The target was a YlxP-like protein from Actinomycetota.

Target sequence: MFCTIRLELELPYASSLKDKRQTLRSLKDRLRRRNVSVAECDNHDFWQRATLELAVAAVSRGAAEEKREEVRRMLLNYEELAILEWYEEFVKL

Starting nanobody, numbered sequentially along the chain: QVQLVESGGGLVQAGGSLRLSCAASGSISRFNLMGWYRQAPGKQREVVATSYLGGRTKYADSVKGRFTISRDNDKNTVDLQMNNLKPEDTADYYCRASDLIRPGSSDAYWGQGTQVTVSS

Backbone model:
Amino acid sequence: MFCTIRLELELPYASSLKDKRQTLRSLKDRLRRRNVSVAECDNHDFWQRATLELAVAAVSRGAAEEKREEVRRMLLNYEELAILEWYEEFVKL
Amino acid sequence: QVQLVESGGGLVQAGGSLRLSCAASGSISRFNLMGWYRQAPGKQREVVATSYLGGRTKYADSVKGRFTISRDNDKNTVDLQMNNLKPEDTADYYCRASDLIRPGSSDAYWGQGTQVTVSS
Repeated sequence: MFCTIRLELELPYASSLKDKRQTLRSLKDRLRRRNVSVAECDNHDFWQRATLELAVAAVSRGAAEEKREEVRRMLLNYEELAILEWYEEFVKL
Repeated sequence: QVQLVESGGGLVQAGGSLRLSCAASGSISRFNLMGWYRQAPGKQREVVATSYLGGRTKYADSVKGRFTISRDNDKNTVDLQMNNLKPEDTADYYCRASDLIRPGSSDAYWGQGTQVTVSS
């Protein structure tokens, strides 16, 4: 069972590409420590925007939902970014 | 759906003060971020101040010490107190709210804007 999440993020206070990289590196490291696969999409020209693709593997739908909620709580406490969009899908392989 | 309506804009002399208010049509307690953004003619929209769930606030460097953002969850309002205004603060000011909603949701809501003009 997988939960996939596409996040559209705003980084309101980023004033440079360096600021964006620092914020996203911190977020990606925290996600990876929680066993969340994360990839950044580089199709934004504006350093105050980012797109992340997340994937969580779990033994059941319930375990996947718990991990999804962990990710949501973590992002709600992340003060340097705001979530613009959250698209999720639960997939059996 | 939530509608955001700004008020309090106008013409003010440099050194003066204005208070902007953003009224929401529904509860604001669910939004992890509410804030004020501004756009001067010919420039990109920029953040001015943000208020996070839990009471944390953040400000653009250009307004620190002069502007104060506040939420009132009972009135469903987010206000921006602007003191010691400068001509460079002249812009359209927009209220914004965002939250996390399950699939297919957009959590970014914008007001229509209120104009602030600061004369020298």

All structures and outcomes here were predicted by computation, and none was checked by experiment.

The first design made the CDR3 edits S98M and D99S, and predicted binding improved. The starting nanobody had no reliable placement on the target, but now M98 rested against target A82, while S99 made no lasting contact. Methionine plausibly supplied a nonpolar surface to cover the small alanine, and dropping an aspartate may have helped near an acidic stretch of the target. The edits came together, so neither could take sole credit. This design became the template, the best so far and the base for further edits.

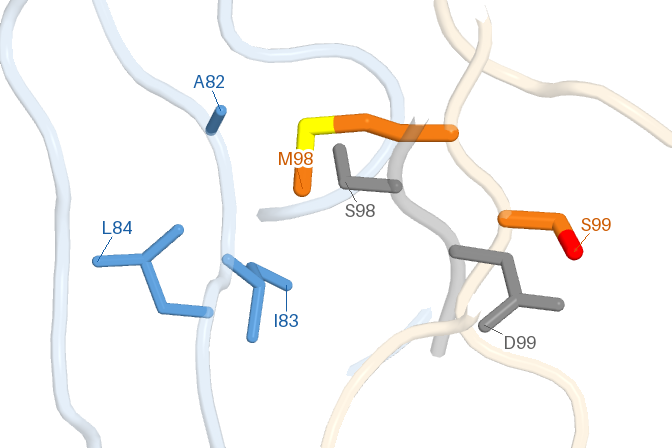
Binder edits S98M and D99S, with old side chains in gray, new ones in orange, and target A82, I83 and L84 in blue. In every panel, a dashed line is a polar contact in that particular model; a bond that most other predictions lack is treated as absent in the text.

With R96E and L100R in CDR3, predicted binding was far weaker than for the template. Binder R96 had formed a salt bridge with target E10, and L100 had lain against target I83 and W86 while its backbone hydrogen-bonded to target R72. The variant had no convincing bound arrangement. Charge repulsion was a likely cause, since the edits would put an acid near target E10 and an arginine near target R72. Both were dropped.

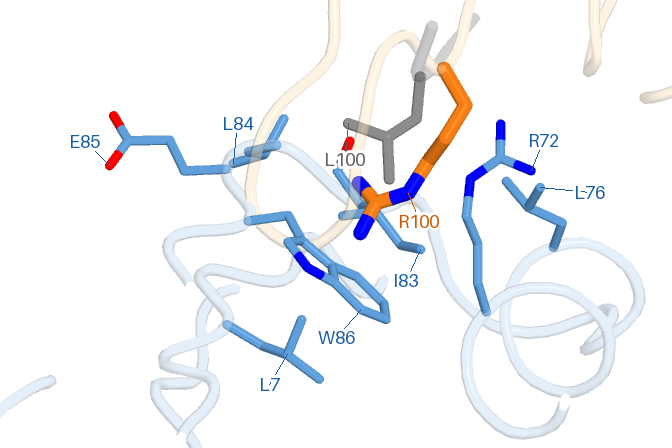
L100R laid onto the template's pose, with target residues including R72, L76, I83 and W86.

Compared with the template, the design carrying R56F, Y59G and R96L was probably a much weaker binder. In CDR2, R56 had paired with target E79 and Y59 had only grazed target Y13, while R96 in CDR3 had paired with target E10. Phenylalanine and leucine could not replace those salt bridges, which may be why the nanobody no longer docked in a defined way. The template stayed as it was.

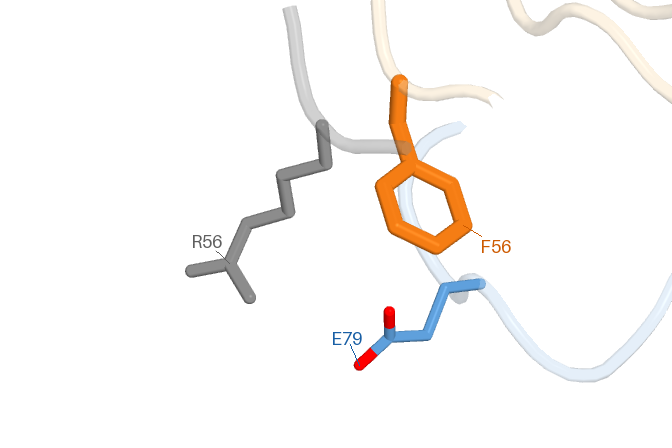
R56F on the binder, shown with target E79.

The CDR2 edits T50D, T57N and K58W greatly weakened the modelled complex. Binder T50 and K58 had both pressed against target Y13 and hydrogen-bonded to it through their backbones, with T50 also using its hydroxyl. K58 had formed a salt bridge with target E80 as well, whereas T57 had just brushed target E79. No dependable pose remained. Adding an acid and removing a base near those glutamates probably hurt, and tryptophan may have crowded the tyrosine. None of the edits was kept.

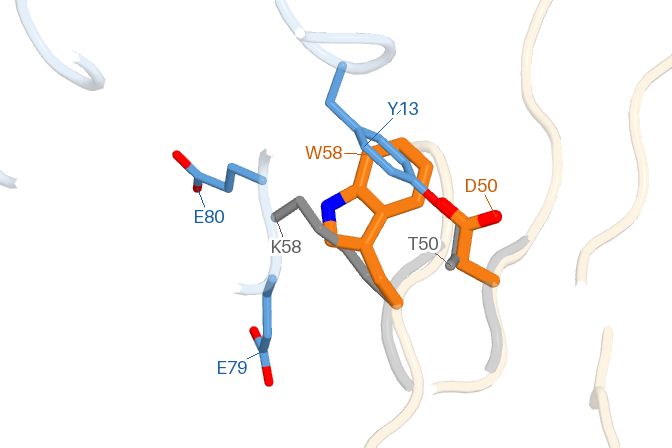
K58W and T50D laid onto the template's pose, with target Y13, E79 and E80.

Next came T50W and Y52I in CDR2 with P103R in CDR3, and predicted binding fell sharply. In the template, T50 had held target Y13, Y52 had hydrogen-bonded to the backbone of target E79, and P103 had leaned on target E88. Isoleucine lacks the hydroxyl for that bond, and tryptophan was perhaps too large for the threonine's place. The variant could not be placed with confidence, so the blame was hard to divide, and it was set aside.

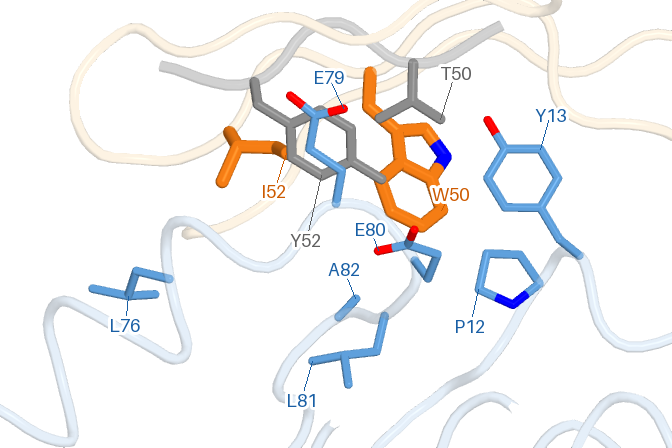
T50W and Y52I, with target residues including P12, Y13 and E79.

With G54A in CDR2 and G104M in CDR3, binding was predicted to be weaker than for the template. Binder position 54 had no steady partner before or after. G104 had made a backbone-to-backbone hydrogen bond with target W86, but M104 only skimmed target W86 and Y87. Binder S106 also lost its backbone bond to target L84, and K58 its packing against target E80. This suggested that CDR3 had loosened from the target strand. The template was retained.

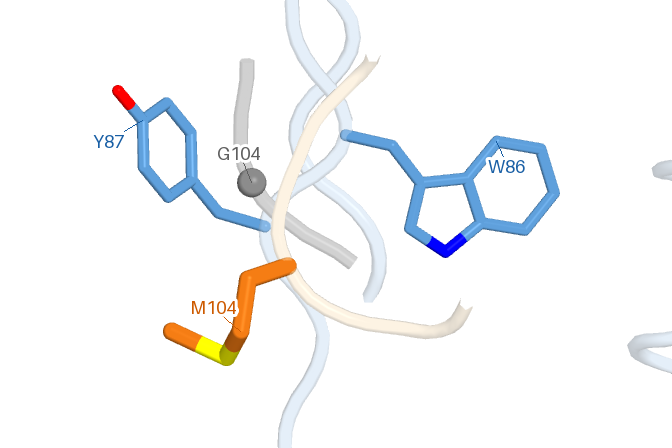
G104M, shown with target W86 and Y87.

Against the template, the design with N32Y, Y52N and S106V was probably the stronger binder. In CDR1, Y32 kept the contact with target L76 and added a hydrogen bond to the backbone of target I83, plausibly through its longer reach. In CDR2, N52 gave up the bond to target E79 and made only glancing contacts. In CDR3, V106 traded the serine's hydrogen bonds for packing along target I83, L84 and E85. Elsewhere, binder K58 lost its salt bridge to target E80, and L100 its contact with target I83. The gains apparently outweighed these losses, and all three edits entered the template.

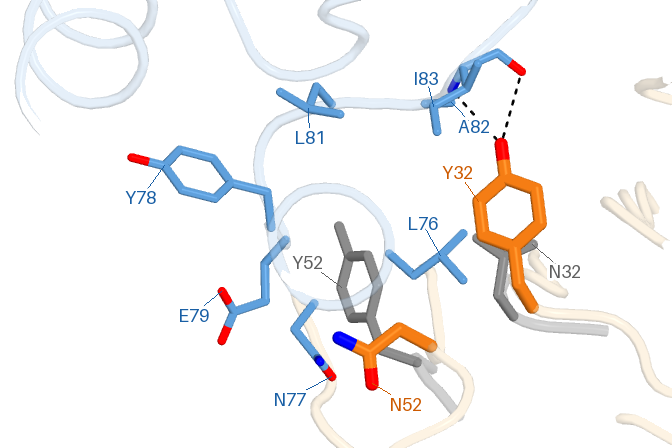
Y52N and N32Y, with target residues including L76, N77, E79 and I83.

After G54M and G104Y, the modelled complex held about as well as before. Binder position 54 still only brushed target N77. Y104 lost the glycine's backbone bond to target W86 but lay against target R68 and E88, so new side-chain packing may have paid for the missing bond. With no net gain, the edits were not carried forward.

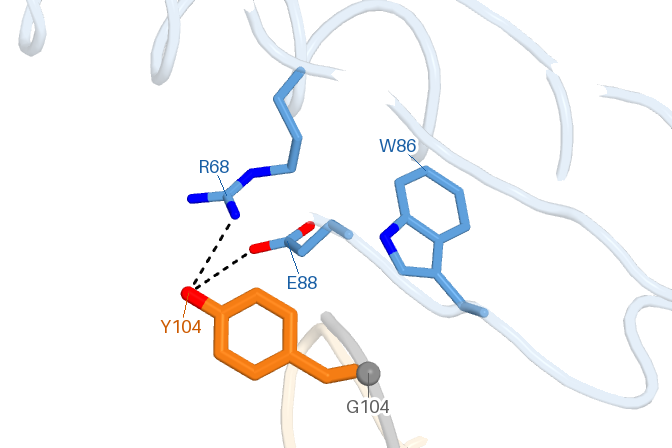
G104Y, shown with target R68, W86 and E88.

The binder was then given Y59W, R96V and P103N, and the predicted result was a large loss of binding. Y59 had been marginal at target Y13, as had P103 at target R68, W86 and E88. The firm interaction among those edited was the salt bridge from R96 to target E10, which made its removal the leading suspect for the failure to find a settled pose. The template was unchanged.

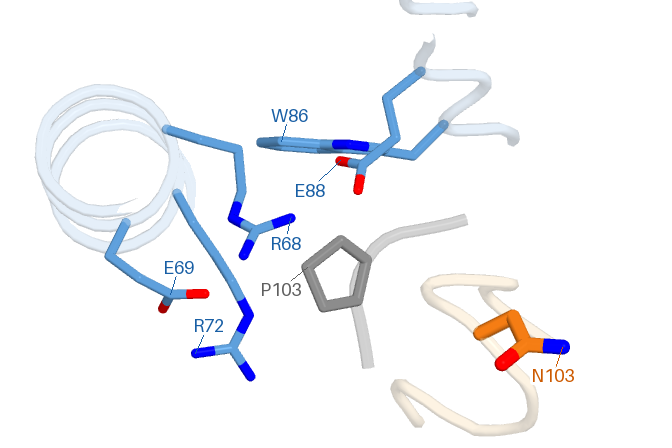
P103N laid onto the template's pose, with target residues including R68, W86 and E88.

With T50I and G54Q in CDR2, computed binding was far weaker than for the template. I50 still sat against target Y13, but the threonine's side-chain and backbone hydrogen bonds to it were gone. Q54, like the glycine, hardly reached target N77. Binder K58 regained its salt bridge to target E80 and L100 gained packing on target W86, yet neither rescued the design, which was dropped. The likeliest reading was that target Y13 needed a hydrogen-bonding partner as well as nonpolar contact.

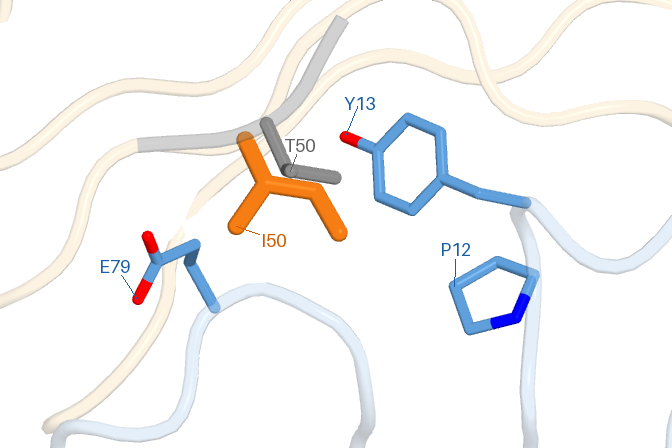
T50I, shown with target P12, Y13 and E79.

Relative to the template, the K58R and R96S design was expected to bind much more weakly. R58 preserved the lysine's contacts with target Y13 and E79 and added a salt bridge to target E80. S96, however, lost the bridge to target E10 and found nothing in its place. This pointed to R96 as the costly loss, and suggested that a charge pair elsewhere could not stand in for it. Neither edit was adopted.

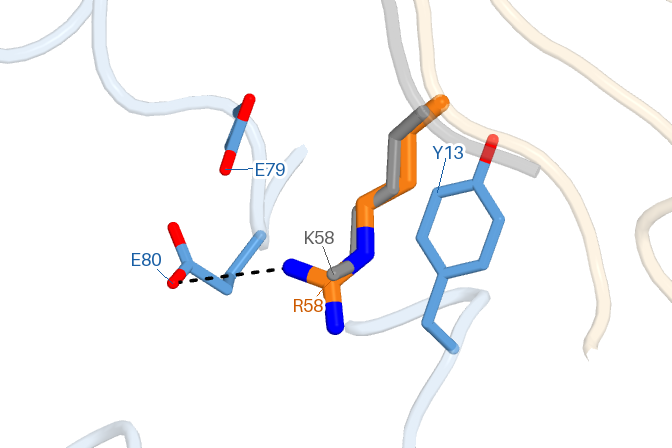
K58R, shown with target Y13, E79 and E80.

Owing to R56P in CDR2 and I101T in CDR3, the predicted complex weakened greatly. P56 still touched target E79 but had no charge for the arginine's salt bridge. Binder position 101 had no stable contact as either residue. A new hydrogen bond from binder N52 to the backbone of target L76 did not compensate. The lost bridge was the most visible explanation, although proline could also have strained CDR2. The template stood.

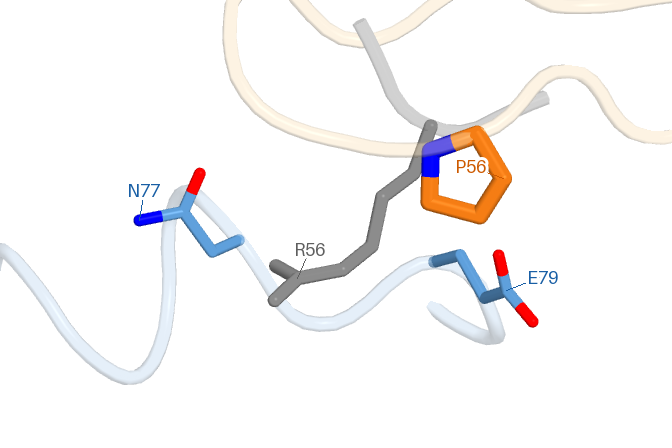
R56P, shown with target N77 and E79.

CDR3 was then edited with S105Y and D107E, with no net effect on predicted binding. S105 had only grazed target W86, and Y105 found no steady partner. Binder position 107 stayed out of the interface with either acid. Little contact was gained or lost, and the edits were left behind.

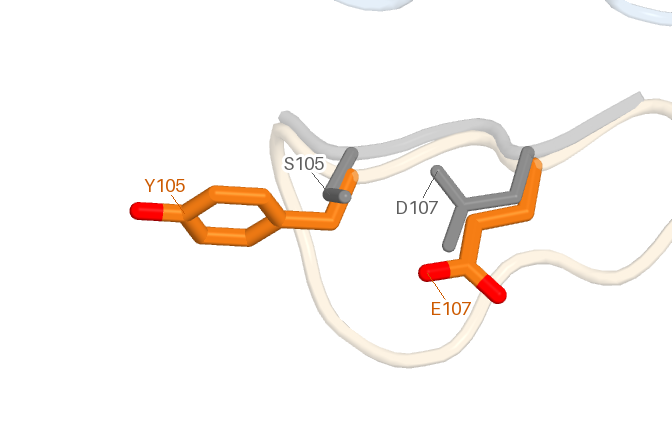
S105Y and D107E, with no target residue near enough to be drawn.

With Y32R and G104D in place, expected binding was far below the template's. Y32 had covered target L76 and bonded to the backbone of target I83, while G104 had paired with the backbone of target W86. The variant had no trustworthy pose. Arginine may have suited the nonpolar patch poorly, and aspartate may have been repelled by target E88, but the two effects could not be separated. Both edits were discarded.

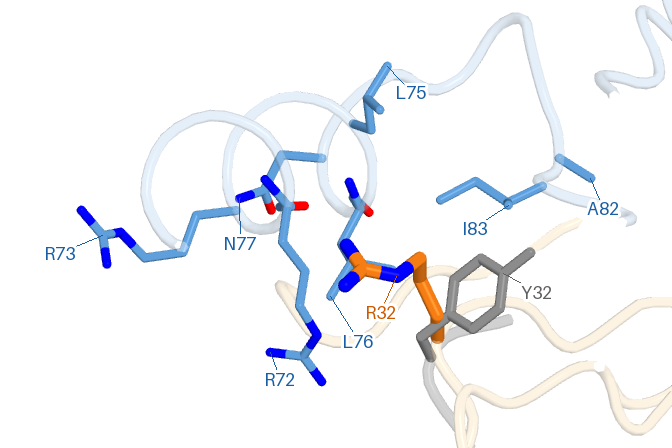
Y32R laid onto the template's pose, with target residues including R72, L76 and I83.

Versus the template, the design with I101P and S105R in CDR3 was probably the stronger binder. Where I101 had made no lasting contact, P101 nestled against target L76 and I83, and its backbone hydrogen-bonded to target R72. R105 lay along target E85, replacing the serine's faint touch on target W86, and binder V106 gained a backbone-to-backbone bond with target L84. Proline may have fixed the loop in a shape that fitted the strand. Arginine plausibly suited its acidic neighbour, although no salt bridge appeared. Both edits joined the template.

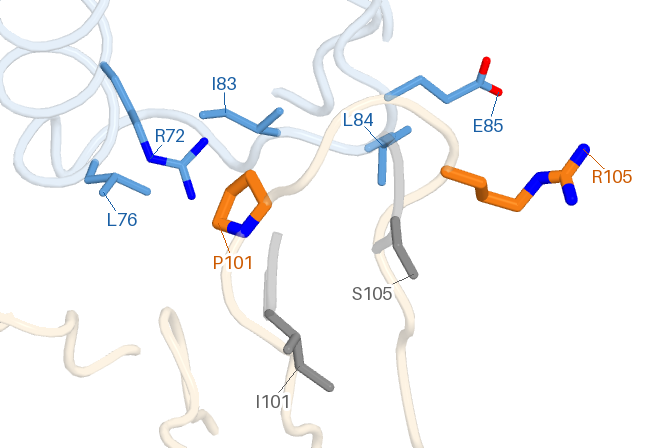
I101P and S105R, with the old binder laid onto the new pose beside target R72, L76, I83, L84 and E85.

The edits T57Y in CDR2 and G104W in CDR3 weakened the modelled complex. Binder position 57 had no steady contact either way, and W104 kept the backbone bond to target W86. The losses were nearby, where P101 gave up its bond to target R72 and R105 came away from target E85. Since tyrosine had been tolerated at 104 in an earlier template, bulk alone was an incomplete explanation, but tryptophan may have disturbed this version of the loop. The edits were not kept.

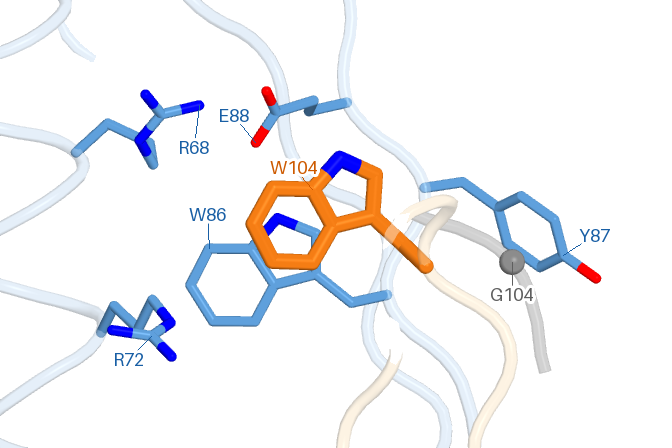
G104W, shown with target R68, R72, W86, Y87 and E88.

The best design overall carried N32Y, Y52N, S98M, D99S, I101P, S105R and S106V. It was predicted to bind far better than the start, with moderate confidence in the modelled interface.

Final sequence: QVQLVESGGGLVQAGGSLRLSCAASGSISRFYLMGWYRQAPGKQREVVATSNLGGRTKYADSVKGRFTISRDNDKNTVDLQMNNLKPEDTADYYCRAMSLPRPGRVDAYWGQGTQVTVSS

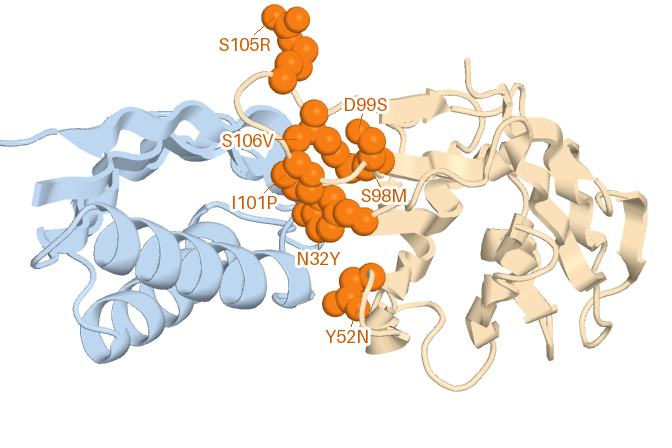
The final complex, with the target in pale blue, the binder in pale orange, and side chains that differ from the start as orange spheres.

The predictions favored a binder that covered the target's nonpolar patch and followed its strand with backbone hydrogen bonds. Binder Y32 and P101 covered target L76 and I83, L33 and M98 covered target A82, and V106 lay on target I83 and L84, so aromatic or aliphatic side chains suited these positions. Binder G104 and V106 paired with the backbone of target W86 and L84, while P103 and R105 rested on target E88 and E85. Around target Y13, the favored arrangement was a small hydroxyl side chain at binder position 50, supported by K58 and framework V47. Arginines at binder positions 56 and 96 supplied salt bridges to target E79 and E10.

Because edits always came in groups, the case for any one position remained an inference. The predictions argued most consistently against replacing binder R96 or T50. They also disfavored designs that removed the charge at 56 or put arginine at 32 or 100 beside the nonpolar patch, and no design that replaced G104 improved on its template.